The target was L-rhamnose mutarotase from Rhodobacterales.

Target sequence: MTRHLMATRILPSHVQEYLAMHRAPDPAVGPALLAHGHADYRLHLLGGYAIASFDYLGSDLDADRARLRALPELADWMACTKACQAPLSEAPNAPVWSPLQQIYPLQGER

Starting antibody Fv, with heavy (HC) and light (LC) chains each numbered sequentially: VH: QVQLQQSGPDVVRPGVSVKISCKGSGYTFTEYSMHWVKQSHAKSLEWIGVIYVKSDFTKYNQKFKGKAAITVDKSSSTAYLELARLTSEDSAIYYCASKYNSLALDYWGQGTSVTVSS VL: DIVLTQSPATLSVTPGDSVSLSCRASQTVQDILHWYQQKSHESPRLLIKYASELESGIPSRFSGSGSGTDFTLSINSVETEDFGMYFCQQSTTRRLTFGAGTKLELK

A model of the two together, with the target as the first chain:
Amino acid sequence: MTRHLMATRILPSHVQEYLAMHRAPDPAVGPALLAHGHADYRLHLLGGYAIASFDYLGSDLDADRARLRALPELADWMACTKACQAPLSEAPNAPVWSPLQQIYPLQGER
Amino acid sequence: QVQLQQSGPDVVRPGVSVKISCKGSGYTFTEYSMHWVKQSHAKSLEWIGVIYVKSDFTKYNQKFKGKAAITVDKSSSTAYLELARLTSEDSAIYYCASKYNSLALDYWGQGTSVTVSS
Amino acid sequence: DIVLTQSPATLSVTPGDSVSLSCRASQTVQDILHWYQQKSHESPRLLIKYASELESGIPSRFSGSGSGTDFTLSINSVETEDFGMYFCQQSTTRRLTFGAGTKLELK
């Protein structure tokens, strides 16, 4: 079980929409996160950045996240939240969500 | 100043399609969404749909799926509403509107009148 | 869809009167309800956002209140330029809906 922190940028014009979405989220979101190994999921906003924190209970995080993004019952939710987000990097094909580097204590990220 | 400038009025025959333009200026067009709203003869307002310009993601009111298509040309800062298979029920004023500073529709175009006549 | 019911449909007043316009939602919209004014031959104009926040440039005689399902637009001492249509609109579901409007007219 490993605690993960990931971040994305929320487009300034869509911050209010993003906040409003999370005040009344699709009720399938919480159960789907847990079913795909995302336990104790918390989402914070600071200075236009969204920071997700969760304990990962699975064996392949990338595969579980891909399955989450593909759930038909969450298609609308995922598309609407993604429309508010932007990658932290300007590189082509940069992922929308990036892991945070742990700088103290000095442990390798997983 | 944020401005939304729409194309002029259209008079069309039933069964054809029409494409309405909305040019945005005074802001970074690609960072915002563009909404389309129908105002029928009875003054009622109906939301048609939205395009998130940066991602090209669209979402429609179910009533307008198959009737309306929303697109953008990012290079000209112009959004489009295409209405297909027009009937007299499509005769209305069509507005583009944007969420600029809030969840409200802060800025509105001047409206485009579409008249479907036999 | 969330249905917004506005009442009354028409409100006839004399300048100087104070009035209240009602908007009721079929389910909670929290505070994410907005009010627009539309004068004859004009586009809608945002008056109030988030139930009670007055938009910049709107006269202070306009005010809004409510949360959840019941909302009120109040105009203290109506002026002649205030006649027209008033719409409420909600944004809580990514599917925007409008009320049918209240016409404010000279008595």

All structures and effects described here are model predictions, and none has been checked by experiment.

## Mutant 1: HC 32 and 103

HC Tyr32 to Trp was paired with HC Leu103 to Tyr. The tyrosine had rested against target Ser13, and the leucine against target Gln16 and Glu17. The predicted effect was negative. No reliable binding mode emerged; the larger rings may have crowded the interface, but neither swap could be singled out.

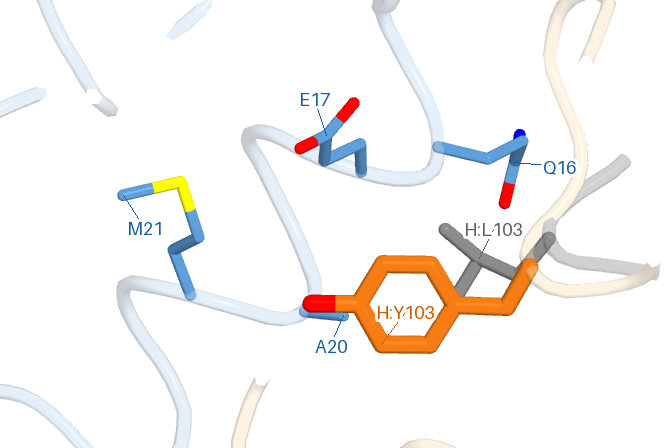
HC Leu103 to Tyr near target Gln16, Glu17, Ala20 and Met21, with the old side chain gray, the new one orange and target residues blue. Here and below, any dashes link polar atoms that lie close in one sampled model; the text follows the consensus of the predictions, so the two can differ.

## Mutant 2: HC 54

The single swap HC Lys54 to Arg altered a residue that touched target Leu11 and lay near the like charge of target Arg9. Its predicted effect was positive, and this mutant became the working design. Arginine kept both the packing and the unfavorable neighbor, so the contacts did not explain the gain.

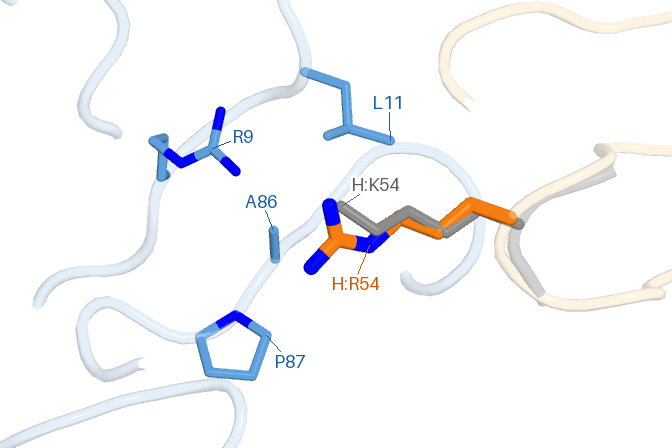
HC Lys54 to Arg beside target Arg9 and Leu11.

## Mutant 3: HC 55 and LC 55

HC Ser55 to Asp came with LC Glu55 to Val. The serine had only grazed target Ala83, and the glutamate had no lasting target contact. The pair had a positive predicted effect, and both swaps were kept.

HC Asp55 formed a salt bridge with target Lys82. HC Arg54 left target Arg9 and Leu11 to hydrogen-bond with the backbone of target Lys82 and Gln85, while HC Tyr100 met target Ser13. This better charge pairing was the likelier cause, although LC Val55, still out of contact, was not tested separately.

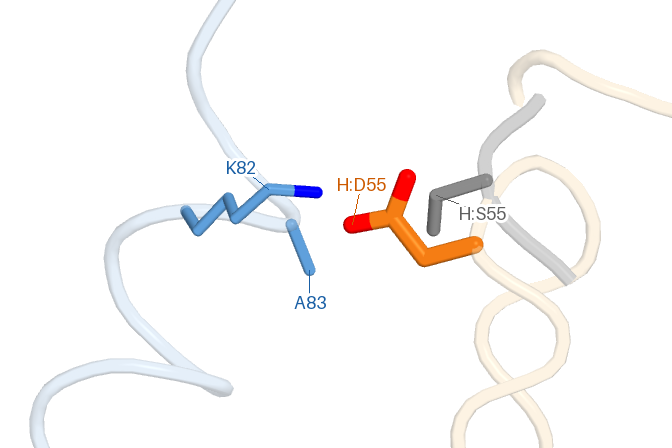
HC Ser55 to Asp beside target Lys82 and Ala83.

## Mutant 4: HC 52 and 59

HC Tyr52 to Arg was combined with HC Lys59 to Phe. The tyrosine had packed against target His14, Glu17 and Ala83 and hydrogen-bonded to Glu17; the lysine had paired with target Asp76 and touched Cys80. The predicted effect was strongly negative. The complex could not be modelled with confidence, perhaps because a central ring and a salt bridge were removed together.

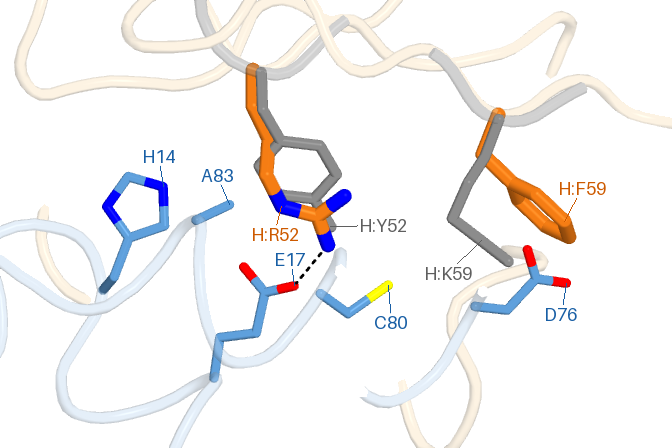
HC Tyr52 to Arg and HC Lys59 to Phe among target His14, Glu17, Asp76, Cys80 and Ala83.

## Mutant 5: HC 32 and 59

The swaps were HC Tyr32 to Asn, where the ring now barely reached target His14, and HC Lys59 to Arg, at the contact with target Asp76 and Cys80. Their predicted effect was positive, and both entered the working design.

HC Arg59 preserved the lysine's contacts, and HC Asn32 brushed target Ser13 and His14. Arginine's broad charged group may have suited the carboxylate better, but the cause was unclear, especially as HC Asn101 lost its hold on target Ser13, Val15 and Gln16.

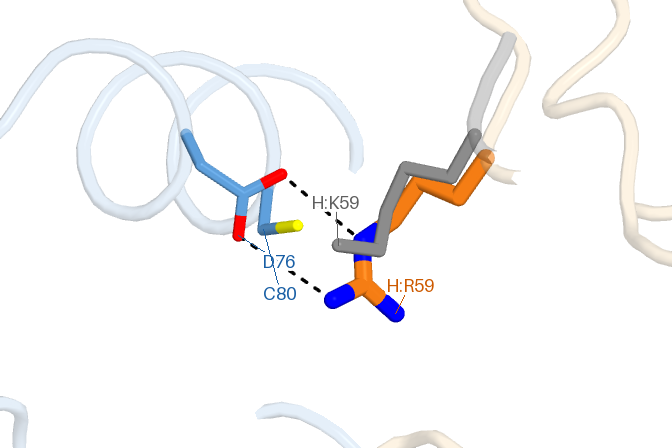
HC Lys59 to Arg beside target Asp76 and Cys80.

## Mutant 6: HC 31 and 102

HC Glu31 to Tyr accompanied HC Ser102 to His. The glutamate had touched target Leu11 and made a backbone hydrogen bond to Ser13; the serine had skimmed target Gln16. A large negative effect was predicted. HC Tyr31 kept the bond but lost Leu11, and HC His102 remained marginal. These modest changes did not readily account for so large a cost.

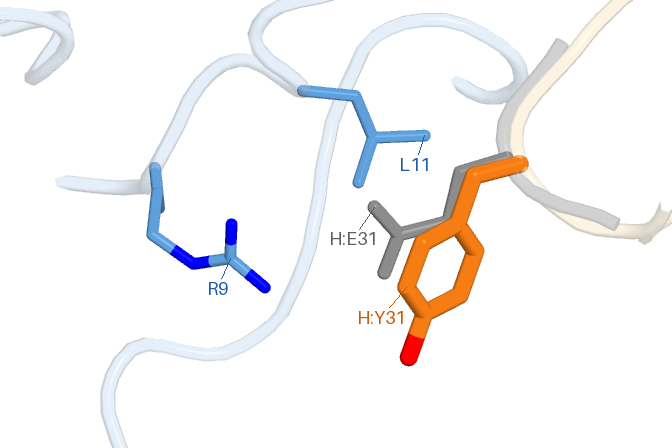
HC Glu31 to Tyr near target Arg9 and Leu11.

## Mutant 7: HC 54 and 59

HC Arg54 to Phe and HC Arg59 to His replaced the residues that held, respectively, the backbone of target Lys82 and Gln85 and the side chains of target Asp76 and Cys80. The predicted effect was negative.

HC Phe54 found nonpolar partners in target Leu11, Ala86 and Pro87, but HC His59 made no stable contact. Shorter and mostly uncharged, histidine was probably a poor partner for Asp76, though the two swaps were not separated.

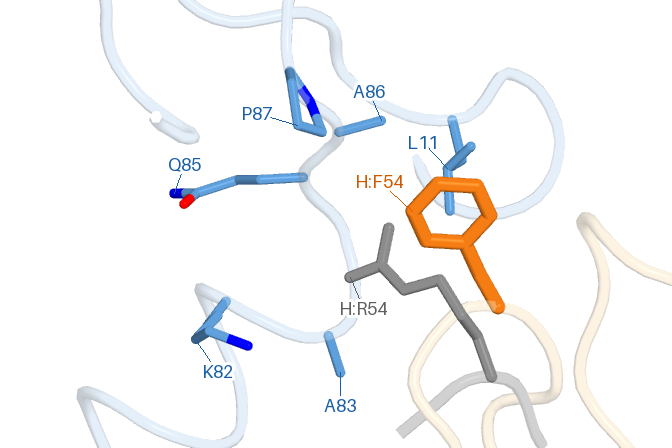
HC Arg54 to Phe near target Leu11, Lys82, Gln85, Ala86 and Pro87.

## Mutant 8: HC 31 and 54

HC Glu31 to Asp shortened the residue beside target Leu11 and Ser13, while HC Arg54 to Tyr replaced the donor to the backbone of target Lys82 and Gln85. Together they had a negative predicted effect. HC Asp31 made backbone hydrogen bonds to target Ser13 and His14 but lost Leu11, and HC Tyr54 lay against target Leu11 and Ala86. Either exchange could have carried the cost.

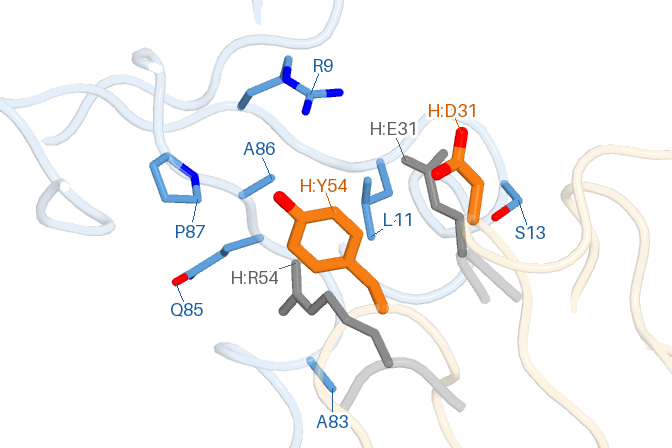
HC Arg54 to Tyr and HC Glu31 to Asp near target Arg9, Leu11, Ser13, Gln85 and Ala86.

## Mutant 9: HC 54

HC Arg54 to Tyr was next made alone, again at the contact with the backbone of target Lys82 and Gln85. The predicted effect was essentially neutral, and the working design kept arginine.

The ring covered target Leu11, Ala86 and Pro87, and HC Glu31 gained a salt bridge with target Arg9, apparently offsetting the lost hydrogen bonds. This implicated HC Asp31 in the previous mutant's decline, perhaps because it was too short to reach Arg9.

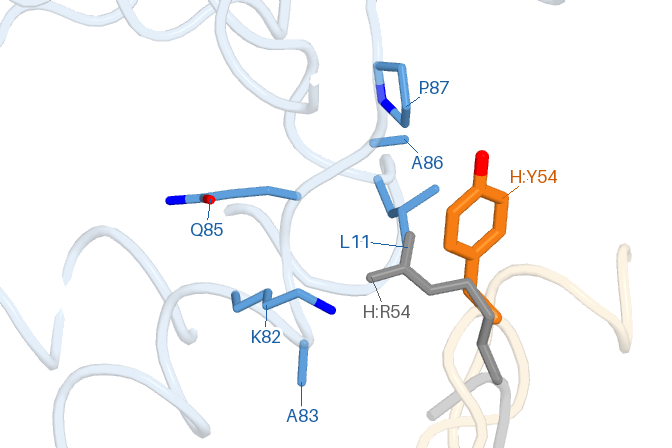
HC Arg54 to Tyr near target Leu11, Lys82, Gln85, Ala86 and Pro87.

## Mutant 10: HC 101 and 103

HC Asn101 to Lys was joined by HC Leu103 to Phe. The asparagine had lightly touched target Pro12, Ser13, Val15 and Gln16, and the leucine had packed against target Gln16, Glu17 and Ala20. The predicted effect was sharply negative.

HC Lys101 only brushed Gln16, and HC Phe103 retained just Glu17 and Ala20. A positive charge may have been unwelcome where this target helix begins, though the bulkier ring could also have contributed.

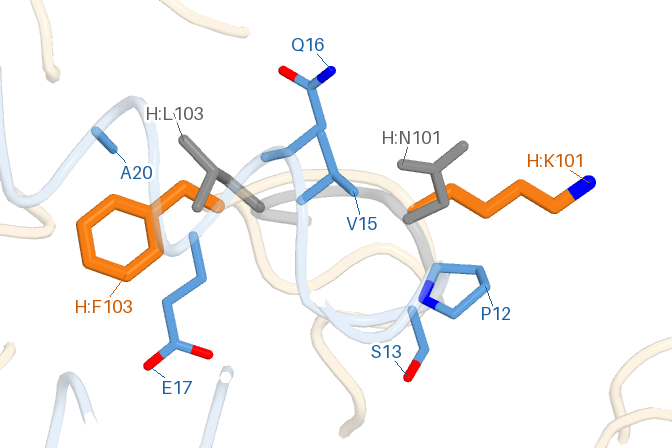
HC Leu103 to Phe and HC Asn101 to Lys near target Pro12, Ser13, Val15, Gln16, Glu17 and Ala20.

## Mutant 11: HC 32 and 54

HC Asn32 to Phe changed a faint contact with target Ser13 and His14, and HC Arg54 to Gly removed the side chain bonded to target Lys82 and Gln85. The prediction was for a strongly negative effect. HC Phe32 settled against Ser13, but HC Gly54 held nothing. Unlike tyrosine, glycine offered no packing in place of the hydrogen bonds, which plausibly explained much of the loss.

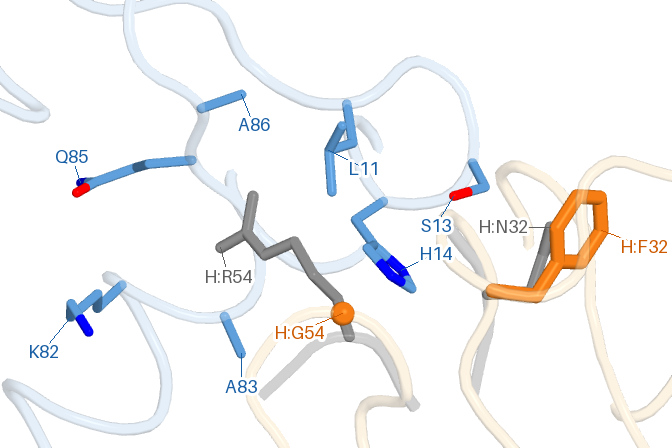
HC Arg54 to Gly and HC Asn32 to Phe near target Leu11, Ser13, His14, Lys82 and Gln85.

## Mutant 12: HC 52

HC Tyr52 to Thr shrank the residue that lay against target His14, Glu17 and Ala83 and hydrogen-bonded to Glu17. On its own, it had a large negative predicted effect.

Threonine scarcely reached target Ala79, and the pose shifted, with HC Phe57 and HC Arg59 both leaving target Cys80. Despite its hydroxyl, threonine seemed too short to span the two target helices as tyrosine had.

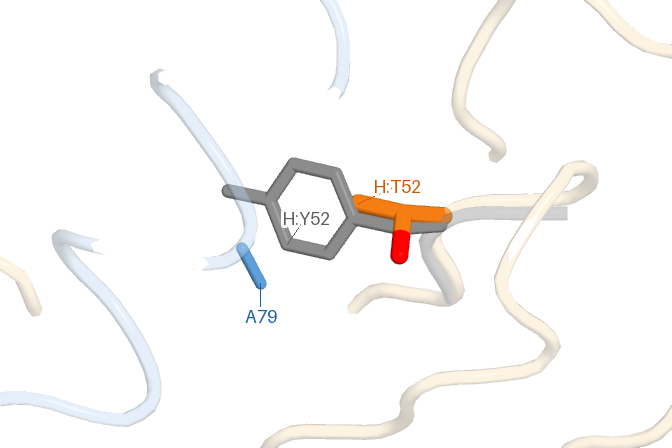
HC Tyr52 to Thr near target Ala79, with the previous binder superimposed on the mutant's pose.

## Mutant 13: HC 32 and 101

HC Asn32 to Leu was made with HC Asn101 to Asp. Both asparagines had made only glancing contacts, the first with target Ser13 and His14, the second with target Pro12, Ser13, Val15 and Gln16. The predicted effect was positive, and both swaps were carried forward.

HC Leu32 stayed peripheral, whereas HC Asp101 packed against all four neighbors and hydrogen-bonded to the backbone of Ser13, Val15 and Gln16. HC Lys99 also gained a salt bridge with target Glu17. Aspartate probably capped the helix, whose first turn exposes backbone NH groups that attract a carboxylate, although its contribution was not isolated.

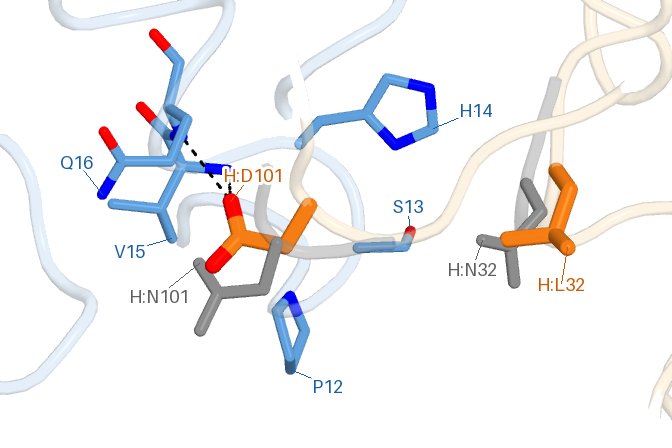
HC Asn101 to Asp and HC Asn32 to Leu near target Pro12, Ser13, His14, Val15 and Gln16.

## Mutant 14: HC 101 and LC 94

HC Asp101 to Gln altered the residue at the start of that helix. LC Arg94 to Val replaced one that touched target Met21 and Cys80 and paired with Asp76. The predicted effect was heavily negative. No dependable pose was found, possibly because two charged anchors disappeared at once.

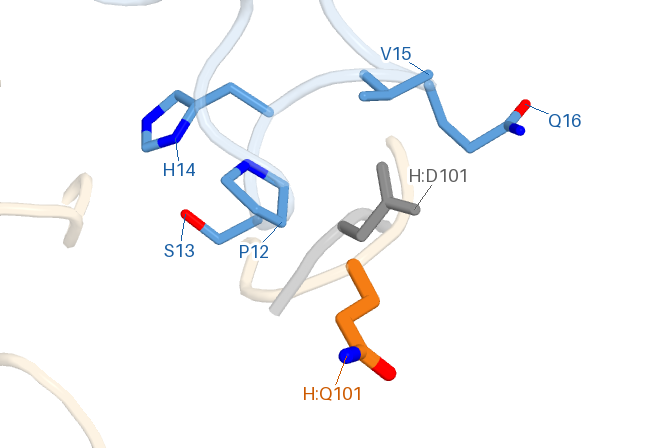
HC Asp101 to Gln near target Pro12, Ser13, His14, Val15 and Gln16.

## Mutant 15: HC 52 and LC 94

HC Tyr52 to Ile came with LC Arg94 to Phe. The tyrosine had contacted target Glu17 and Ala83, and the arginine target Met21, Asp76 and Cys80. A negative effect was predicted.

HC Ile52 packed against target Ala79 and Ala83, and LC Phe94 against target Asp76 and Cys80. Nonpolar contact apparently could not replace the hydrogen bond to Glu17 and the salt bridge to Asp76; HC Asp55 also lost target Lys82.

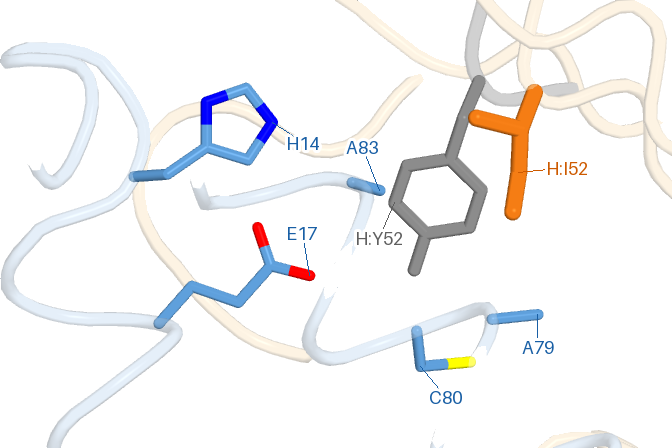
HC Tyr52 to Ile near target His14, Glu17, Ala79, Cys80 and Ala83.

## What the predictions favor

Mutant 13 was the best design overall, with a confidently modelled interface and a large predicted improvement over the start. It carried HC Leu32, Arg54, Asp55, Arg59 and Asp101, together with LC Val55.

Final sequence: VH: QVQLQQSGPDVVRPGVSVKISCKGSGYTFTELSMHWVKQSHAKSLEWIGVIYVRDDFTRYNQKFKGKAAITVDKSSSTAYLELARLTSEDSAIYYCASKYDSLALDYWGQGTSVTVSS VL: DIVLTQSPATLSVTPGDSVSLSCRASQTVQDILHWYQQKSHESPRLLIKYASELVSGIPSRFSGSGSGTDFTLSINSVETEDFGMYFCQQSTTRRLTFGAGTKLELK

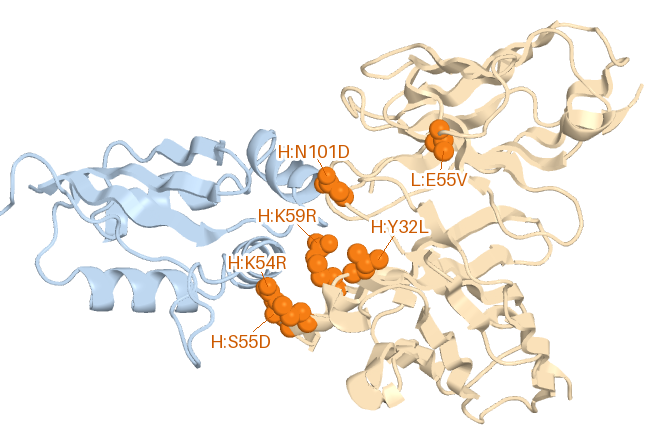
The final complex, with the target pale blue, the binder pale orange and side chains that differ from the start as orange spheres.

The predictions favored a binder that spanned two target helices and matched their charges. On one, a short acid at HC 101 met the backbone of target Val15 and Gln16, HC Lys99 paired with target Glu17, and HC Leu103 covered Glu17 and Ala20. On the other, arginines at HC 59 and LC 94 engaged target Asp76, HC Asp55 paired with target Lys82, and HC Phe57 covered target Ala79 and Cys80. Tyrosine at HC 52 linked the two and had the clearest individual support. HC 54 suited arginine for hydrogen bonding or tyrosine for packing, and HC 31 was best left as glutamate.

The predictions argued against shrinking HC Tyr52. Less certainly, since the swaps came in pairs, they also disfavored glycine at HC 54, longer side chains at HC 101, aromatic rings at HC 103 and uncharged replacements for the partners of target Asp76.